The target is a GNAT family N-acetyltransferase from Lactobacillaceae, or possibly one domain of that protein. The site is a largely nonpolar patch where a strand runs through a loop into a helix, bordered by charged side chains.

Target sequence: MDYKVEENRIIASDDQQPFVGEISFPKVTGVPDRVVVVERVFVHPDYRGQGIAAELVRQFVKYATTHQLTVKLMCPYAVKQFKAHPEYQQLLLPEDRF

The starting design is an 85-residue helical minibinder: GGEDEVDEEEDEKLEGLMEKILGYMRKHRIRPASSLKRMKKRLEKIMEKLGFSEEEREMVRENYLYFKNTLIIRMAEEEERRRRQ

Computed backbone of the complex, before any changes:
């Protein structure tokens, strides 16, 4: 499974499916600069049950940590992942931590 | 942990609940709270007014951060659009 960072998303792909899944973190109006907002985690139905969604979140956390970004979560799956992985929560504002 | 997969059916239902809460807040000029603690209280009151079932209330309670952040961001985007008109 290949993971490719684009401007405001990370895409999972393989040789047979160019779009297996994504985690999107677009810039949105009304949010301070340097804050990224996770809006979507998606995995193609035929690829579910393989841990790809969790890996997309892990890849995003690595990217956001490297780039010293602050993260806000607008995606239920991402919220569940941050709850399950306390080490991810340092990317959140203090008022958003569990 | 135990929730490693995206649940599209749950996500669609959460978006439906989000739309109802957002509509109520727009209609009654209610703003989201910046703190999670205040937002929890505000959401409980709104859910009571909207007559949410116990199952629906549990879905919102399990996802307070999603509701808080989404309401804040969506309402801020609407305000920005109004300023540009």
């Amino acid at each position: 499974m290949d993971y490719k960072v684009e401007e405001n998303r990370i895409i999972a792909s393989d040789d047979q499916q160019p779009f297996v899944g994504e985690i999107s973190f677009p810039k949105v109006t009304g949010v301070p600069d340097r804050v990224v907002v996770v809006e979507r985690v998606f995995v193609h139905p035929d690829y579910r049950g393989q841990g790809i969604a969790a890996e997309l979140v892990r890849q995003f956390v690595k990217y956001a940590t490297t780039h010293q970004l602050t993260v806000k979560l607008m995606c239920p799956y991402a919220v569940k992942q941050f709850k399950a992985h306390p080490e991810y929560q340092q990317l959140l504002l203090p008022e958003d931590r569990f | 942990g135990g929730e490693d997969e995206v649940d599209e059916e749950e996500d669609e239902k959460l978006e439906g609940l989000m739309e109802k809460i957002l509509g109520y807040m727009r209609k009654h000029r209610i703003r989201p709270a910046s703190s999670l603690k205040r937002m929890k209280k505000r959401l409980e009151k709104i859910m009571e007014k909207l007559g949410f079932s116990e199952e629906e209330r549990e879905m919102v309670r399990e996802n307070y951060l999603y509701f808080k952040n989404t309401l804040i961001i969506r309402m801020a985007e609407e305000e920005e659009r109004r300023r540009r008109q």

Its helix 3 lies across target residues K72 to P76, with contacts extending to D96 and F98 on one side and V28 and T29 on the other. Its N-terminal loop and helix 1 meet target R48, P76, Y77 and K80. All structures and binding effects here come from computation, not from measurement. Every mutation is in the binder, and each variant is built on and compared with the incumbent, the best design up to that point.

Against the incumbent, E5→P is predicted to leave a far poorer binder. In the N-terminal loop, E5 rests against target G49 and hydrogen bonds to the backbone of G51. Proline has no polar side chain and restricts the backbone, either of which could matter, but the variant has no reliable placement to inspect.

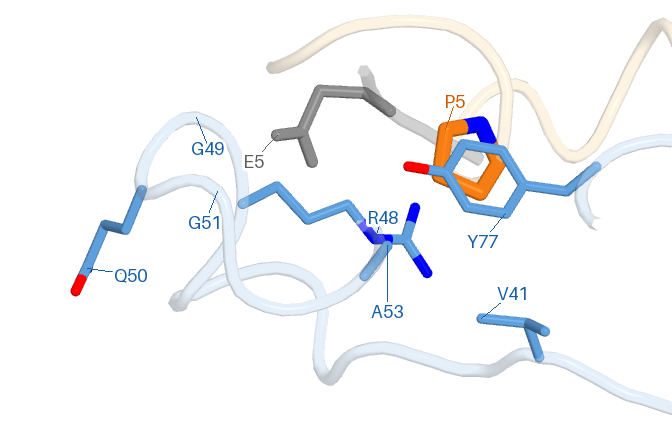
E5→P laid onto the earlier design's pose, with the old side chain gray, the new one orange and target residues, including G49 and G51, blue. Here and below, any dashes link polar atoms that lie close in one sampled model; the description keeps to bonds found in a majority of the models.

Should T70→Y and E77→W be adopted, the target is expected to be held more weakly. In helix 3, tyrosine keeps the threonine's contact with target M74, while tryptophan gives up target T29 and only grazes E39. Binder Y66 and I73 also lose target C75 and V28, respectively. The added bulk may unseat the helix, though neither mutation can be singled out.

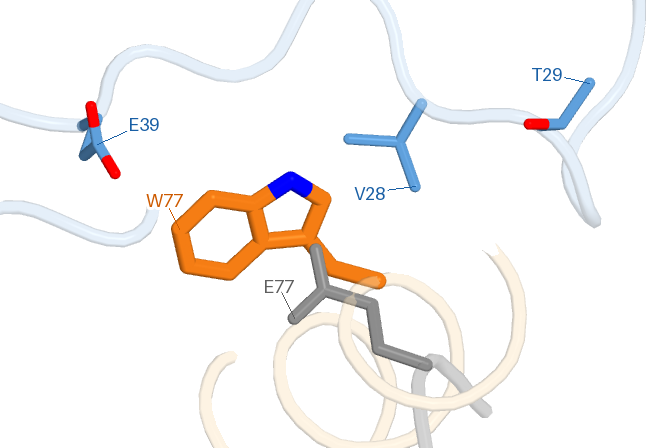
E77→W with target V28, T29 and E39.

With L14→I and Y66→D in place, predicted binding falls. L14 in helix 1 and Y66 in helix 3 both lie against target P76, and the tyrosine also covers M74 and C75. The pair plausibly weakens this nonpolar cover, but the variant's position on the target is too uncertain to tell.

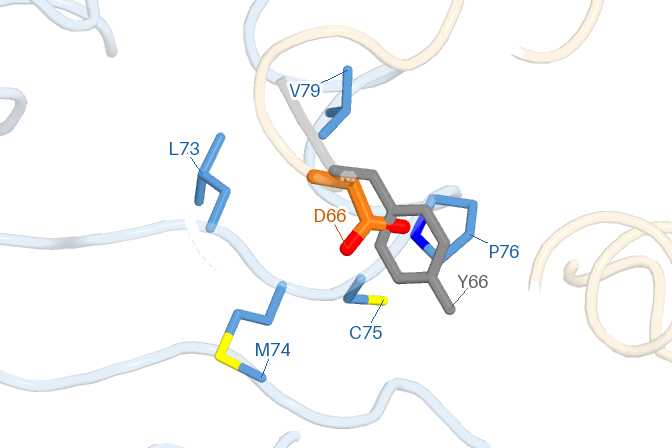
Y66→D with target M74, C75 and P76.

Versus the incumbent, L65→P is modelled to bind better. Proline keeps the leucine's contacts with target D96 and F98. Elsewhere, binder D4 reaches target A54 and Q81 and binder N63 hydrogen bonds to target K83, while binder V6 leaves target V41 and binder N69 loses its bond to the target L73 backbone. Proline usually strains a helix, so the gain may come from a favorable change in the shape of helix 3. L65→P is carried forward.

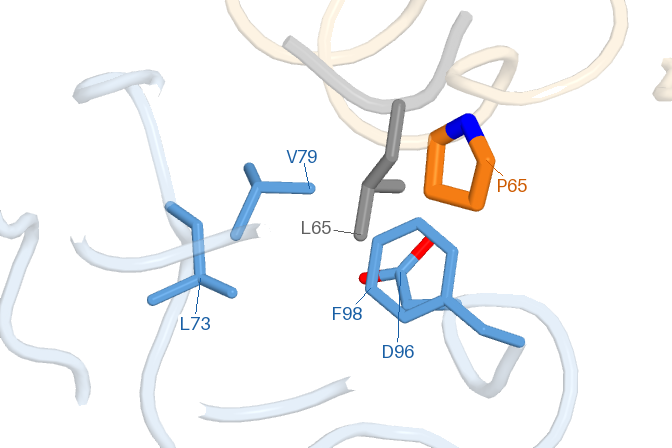
L65→P with target D96 and F98.

Engineered into the incumbent, Y66→D is predicted to loosen binding. The tyrosine now spans target M74, P76 and V79, and aspartate reaches only M74. A short, charged side chain seems a poor substitute for a ring on this nonpolar surface.

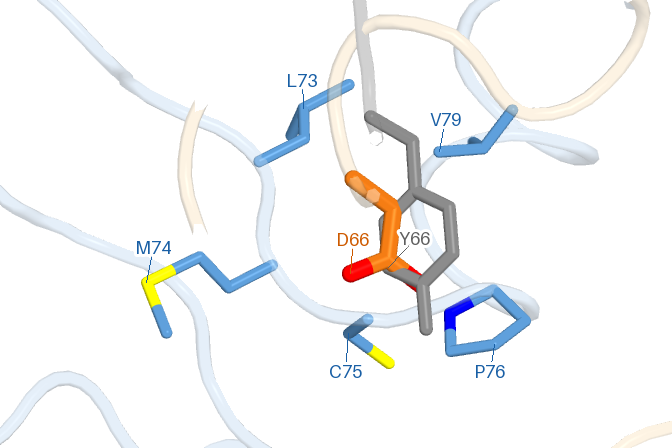
Y66→D with target M74, P76 and V79.

Against the incumbent, E15→R with E77→N gives a poorer binder in the model. In helix 1, arginine loses the contact E15 makes with target P76 and only brushes E39. Asparagine removes a negative charge near target E39 but hardly reaches V28, which the glutamate lies against. The lost packing at either position may outweigh that relief.

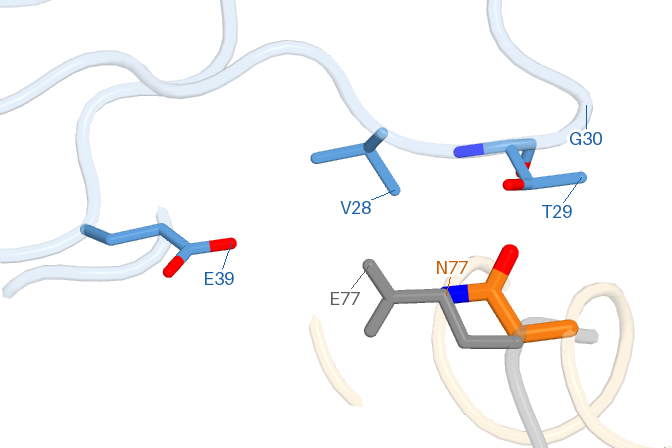
E77→N with target V28, T29 and E39.

Should E3→P be adopted, the target is expected to be held about as tightly. E3, in the N-terminal loop, has no lasting target contact at this stage, and proline just skims target K80. Binder D4 loses target A54 and Q81 at no evident cost, so those contacts probably contribute little. The incumbent keeps E3.

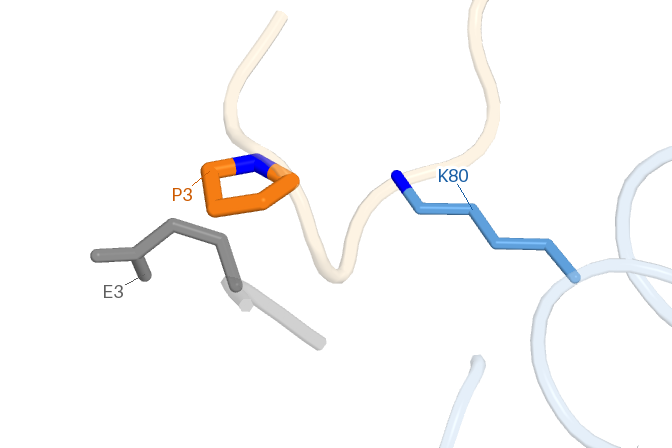
E3→P with target K80.

With P65→Y and Y66→V in place, predicted binding falls sharply. Tyrosine at 65 adds target L73 and V79 to the proline's contacts, and valine still touches target M74, P76 and V79, although binder D11 loses target P76. The contacts alone do not explain so large a drop. Loss of the proline, of the ring at 66, or of both may be responsible.

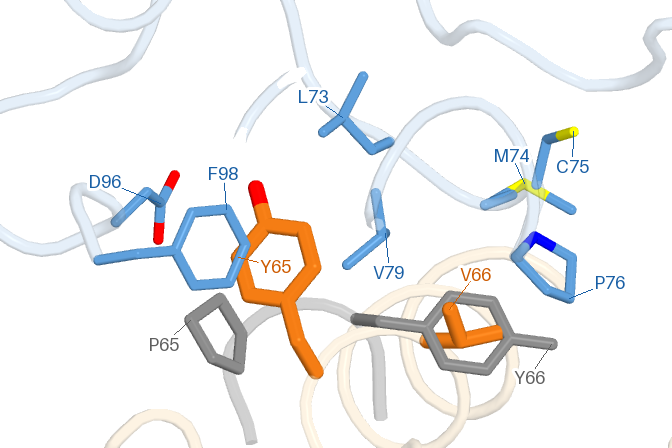
P65→Y and Y66→V with target L73, M74, P76, V79, D96 and F98.

Versus the incumbent, Y66→K is modelled to bind far worse. The ring's cover of target M74, P76 and V79 is exchanged for a flexible, positive side chain, and no dependable binding arrangement emerges. Taken with Y66→D, this suggests that the patch disfavors charge of either sign.

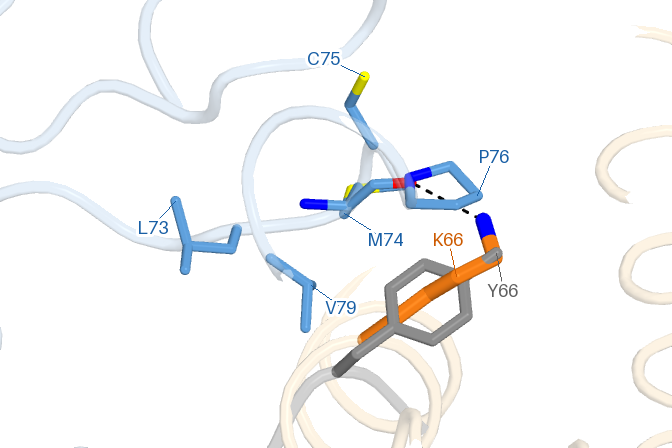
Y66→K with target M74, P76 and V79.

Engineered into the incumbent, P65→I loosens predicted binding. Isoleucine touches target D96 and F98, as proline and leucine do, and binder N69 regains its bond to the target L73 backbone. Since both aliphatic residues trail proline with the same partners, its advantage likely lies in its compact ring or its effect on the backbone.

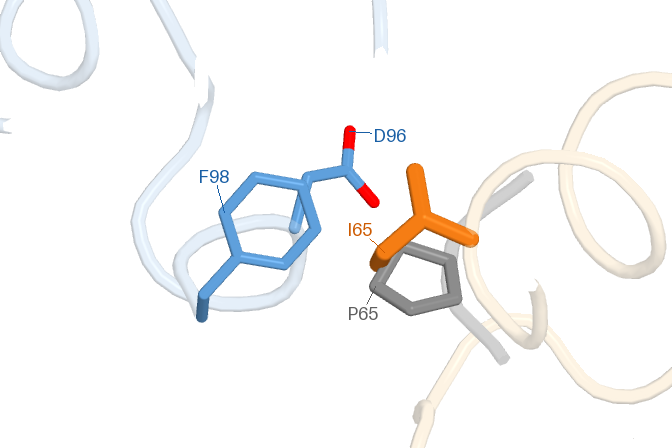
P65→I with target D96 and F98.

Against the incumbent, E62→I is predicted to leave binding essentially unchanged. This helix 3 residue hydrogen bonds to target K83 through its backbone, which isoleucine does too. That probably explains why such a different side chain is tolerated. E62 stays.

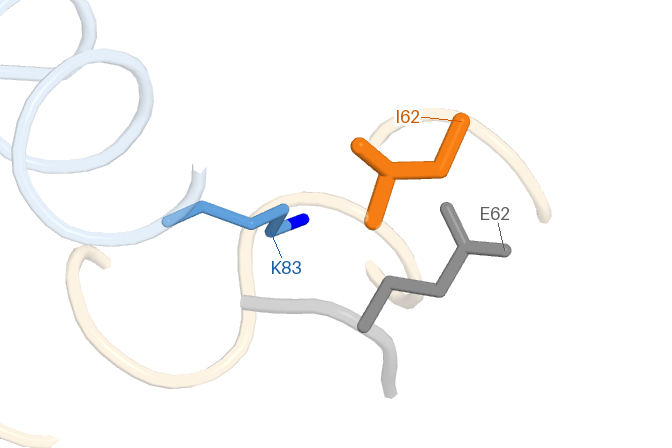
E62→I with target K83.

Should K68→Y be adopted, the target is expected to be held far more weakly. K68 in helix 3 forms a salt bridge with target D96, whereas tyrosine makes only glancing contact with it. Little else changes beyond binder E77 leaving target V28, which points to the charge pair as an important anchor.

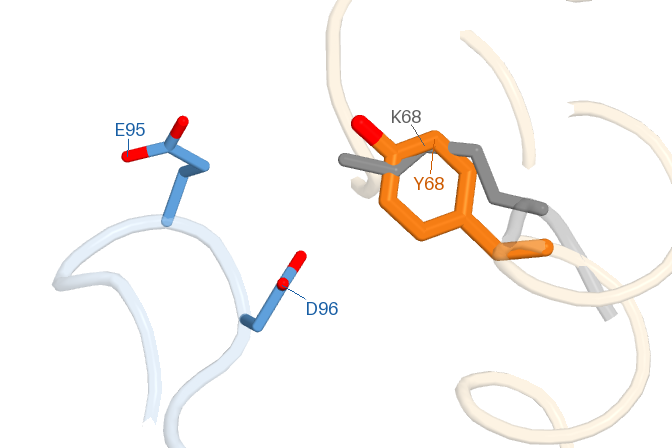
K68→Y with target E95 and D96.

With D7→Q and T70→W in place, computed binding falls steeply. D7, in the N-terminal loop, only grazes target K80, while T70 sits against target M74. The variant cannot be placed with confidence. Crowding at 70 would fit the earlier variant containing T70→Y, but neither ring is tested alone.

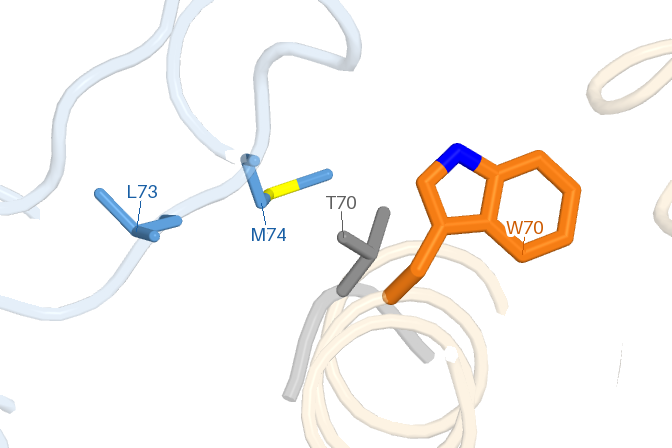
T70→W with target L73 and M74.

Versus the incumbent, Y66→F with R84→N is modelled to bind better. Phenylalanine keeps target M74 and P76 and trades V79 for C75. Binder P65 picks up target V79, and L36 in binder helix 2 meets target F98. At the end of helix 3, asparagine drops the arginine's faint contact with target T29. A ring without a hydroxyl may suit the nonpolar patch better, though the two mutations are not separated. Both are carried forward.

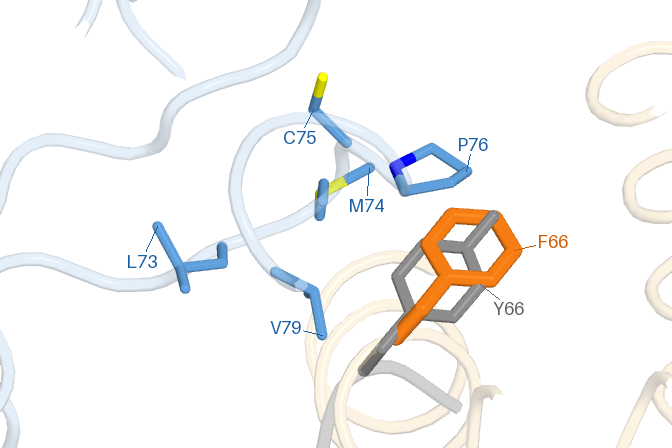
Y66→F with target M74, C75, P76 and V79.

Engineered into the incumbent, D11→E is predicted to tighten binding. In helix 1, glutamate retains the aspartate's contact with target P76 and adds a hydrogen bond to the backbone of Y77. The extra methylene presumably brings the carboxylate within reach of the start of that target helix, where free backbone amides favor a negative partner. D11→E is kept.

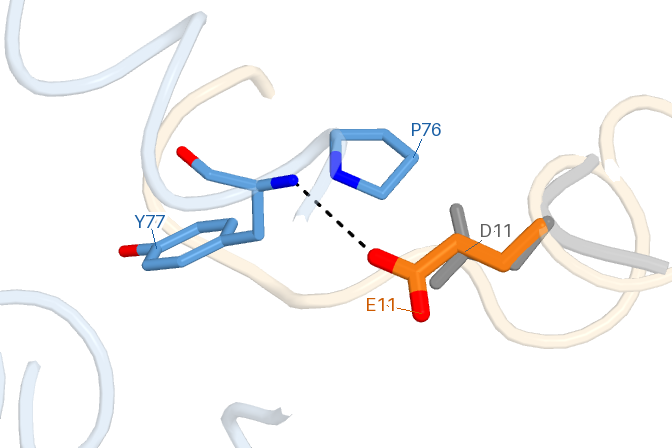
D11→E with target P76 and Y77.

Against the incumbent, N69→I with E77→Q is predicted to give a better binder. At 69, the hydrogen bond to the target L73 backbone, present again in the incumbent, gives way to nonpolar contact with that residue. At 77, contact with target V28 gives way to a hydrogen bond to the T29 backbone, and binder E80 leaves target T29. Isoleucine may extend the nonpolar face of helix 3, and glutamine keeps the glutamate's reach without its charge. Their shares are unknown, and both are adopted.

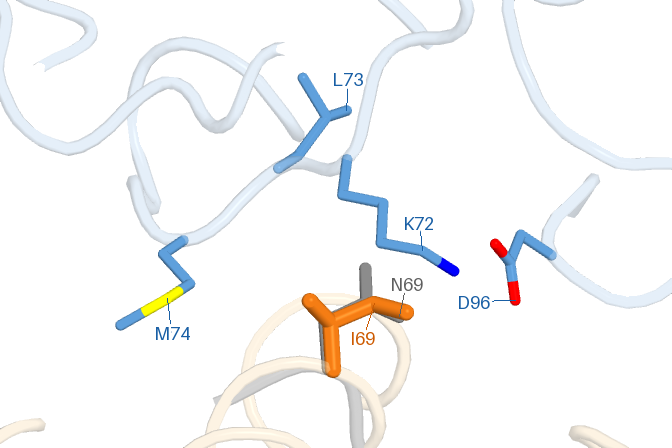
N69→I with target K72, L73 and M74.

Should E3→V and I73→D be adopted, the target is expected to be held far more weakly. Valine preserves the backbone hydrogen bonds that binder E3 now makes to target Y77 and Q81, and adds contact with K80. In helix 3, aspartate loses the isoleucine's packing against target V37 and M74 and scarcely reaches K72, while binder L36 loses target F98. The charge at 73 is the likelier cause, although it is not tested alone.

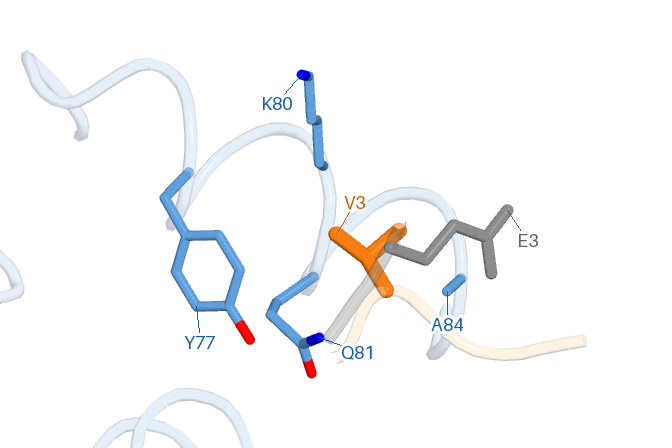
E3→V with target Y77, K80 and Q81.

The best design overall carries D11→E, L65→P, Y66→F, N69→I, E77→Q and R84→N. It is predicted to bind far better than the starting design, with a confidently modelled interface.

Final sequence: GGEDEVDEEEEEKLEGLMEKILGYMRKHRIRPASSLKRMKKRLEKIMEKLGFSEEEREMVRENYPFFKITLIIRMAQEEERRRNQ

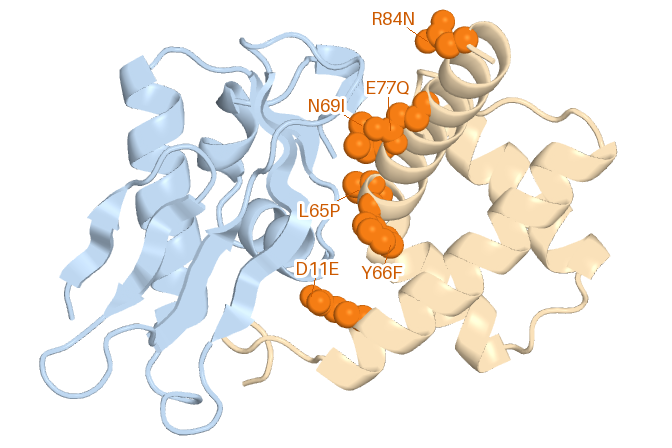
The whole final complex, with the target pale blue, the binder pale orange and the side chains that differ from the start as orange spheres.

For this target, the predictions favor a nonpolar face on binder helix 3 covering target L73 to P76 and nearby V37, V79 and F98. That face does best with proline at 65 and an aromatic ring at 66. The best design completes it with isoleucine at 69 and 73 and a small threonine at 70, choices supported only by paired mutations.

Around that face, the predictions favor lysine at binder 68 to pair with target D96, and glutamate at binder 11 to reach the target Y77 backbone. Glutamine at binder 77 also appears to suit the target T29 backbone. Binder E8 and E10 form salt bridges with target R48 and K80 but are never varied, while binder positions 3 and 62, which bond through their backbones, look tolerant.

The predictions argue against charge at binder 66, proline at 5 and loss of the lysine at 68. With less certainty, they also disfavor charge at 73 and large rings at 70 or 77.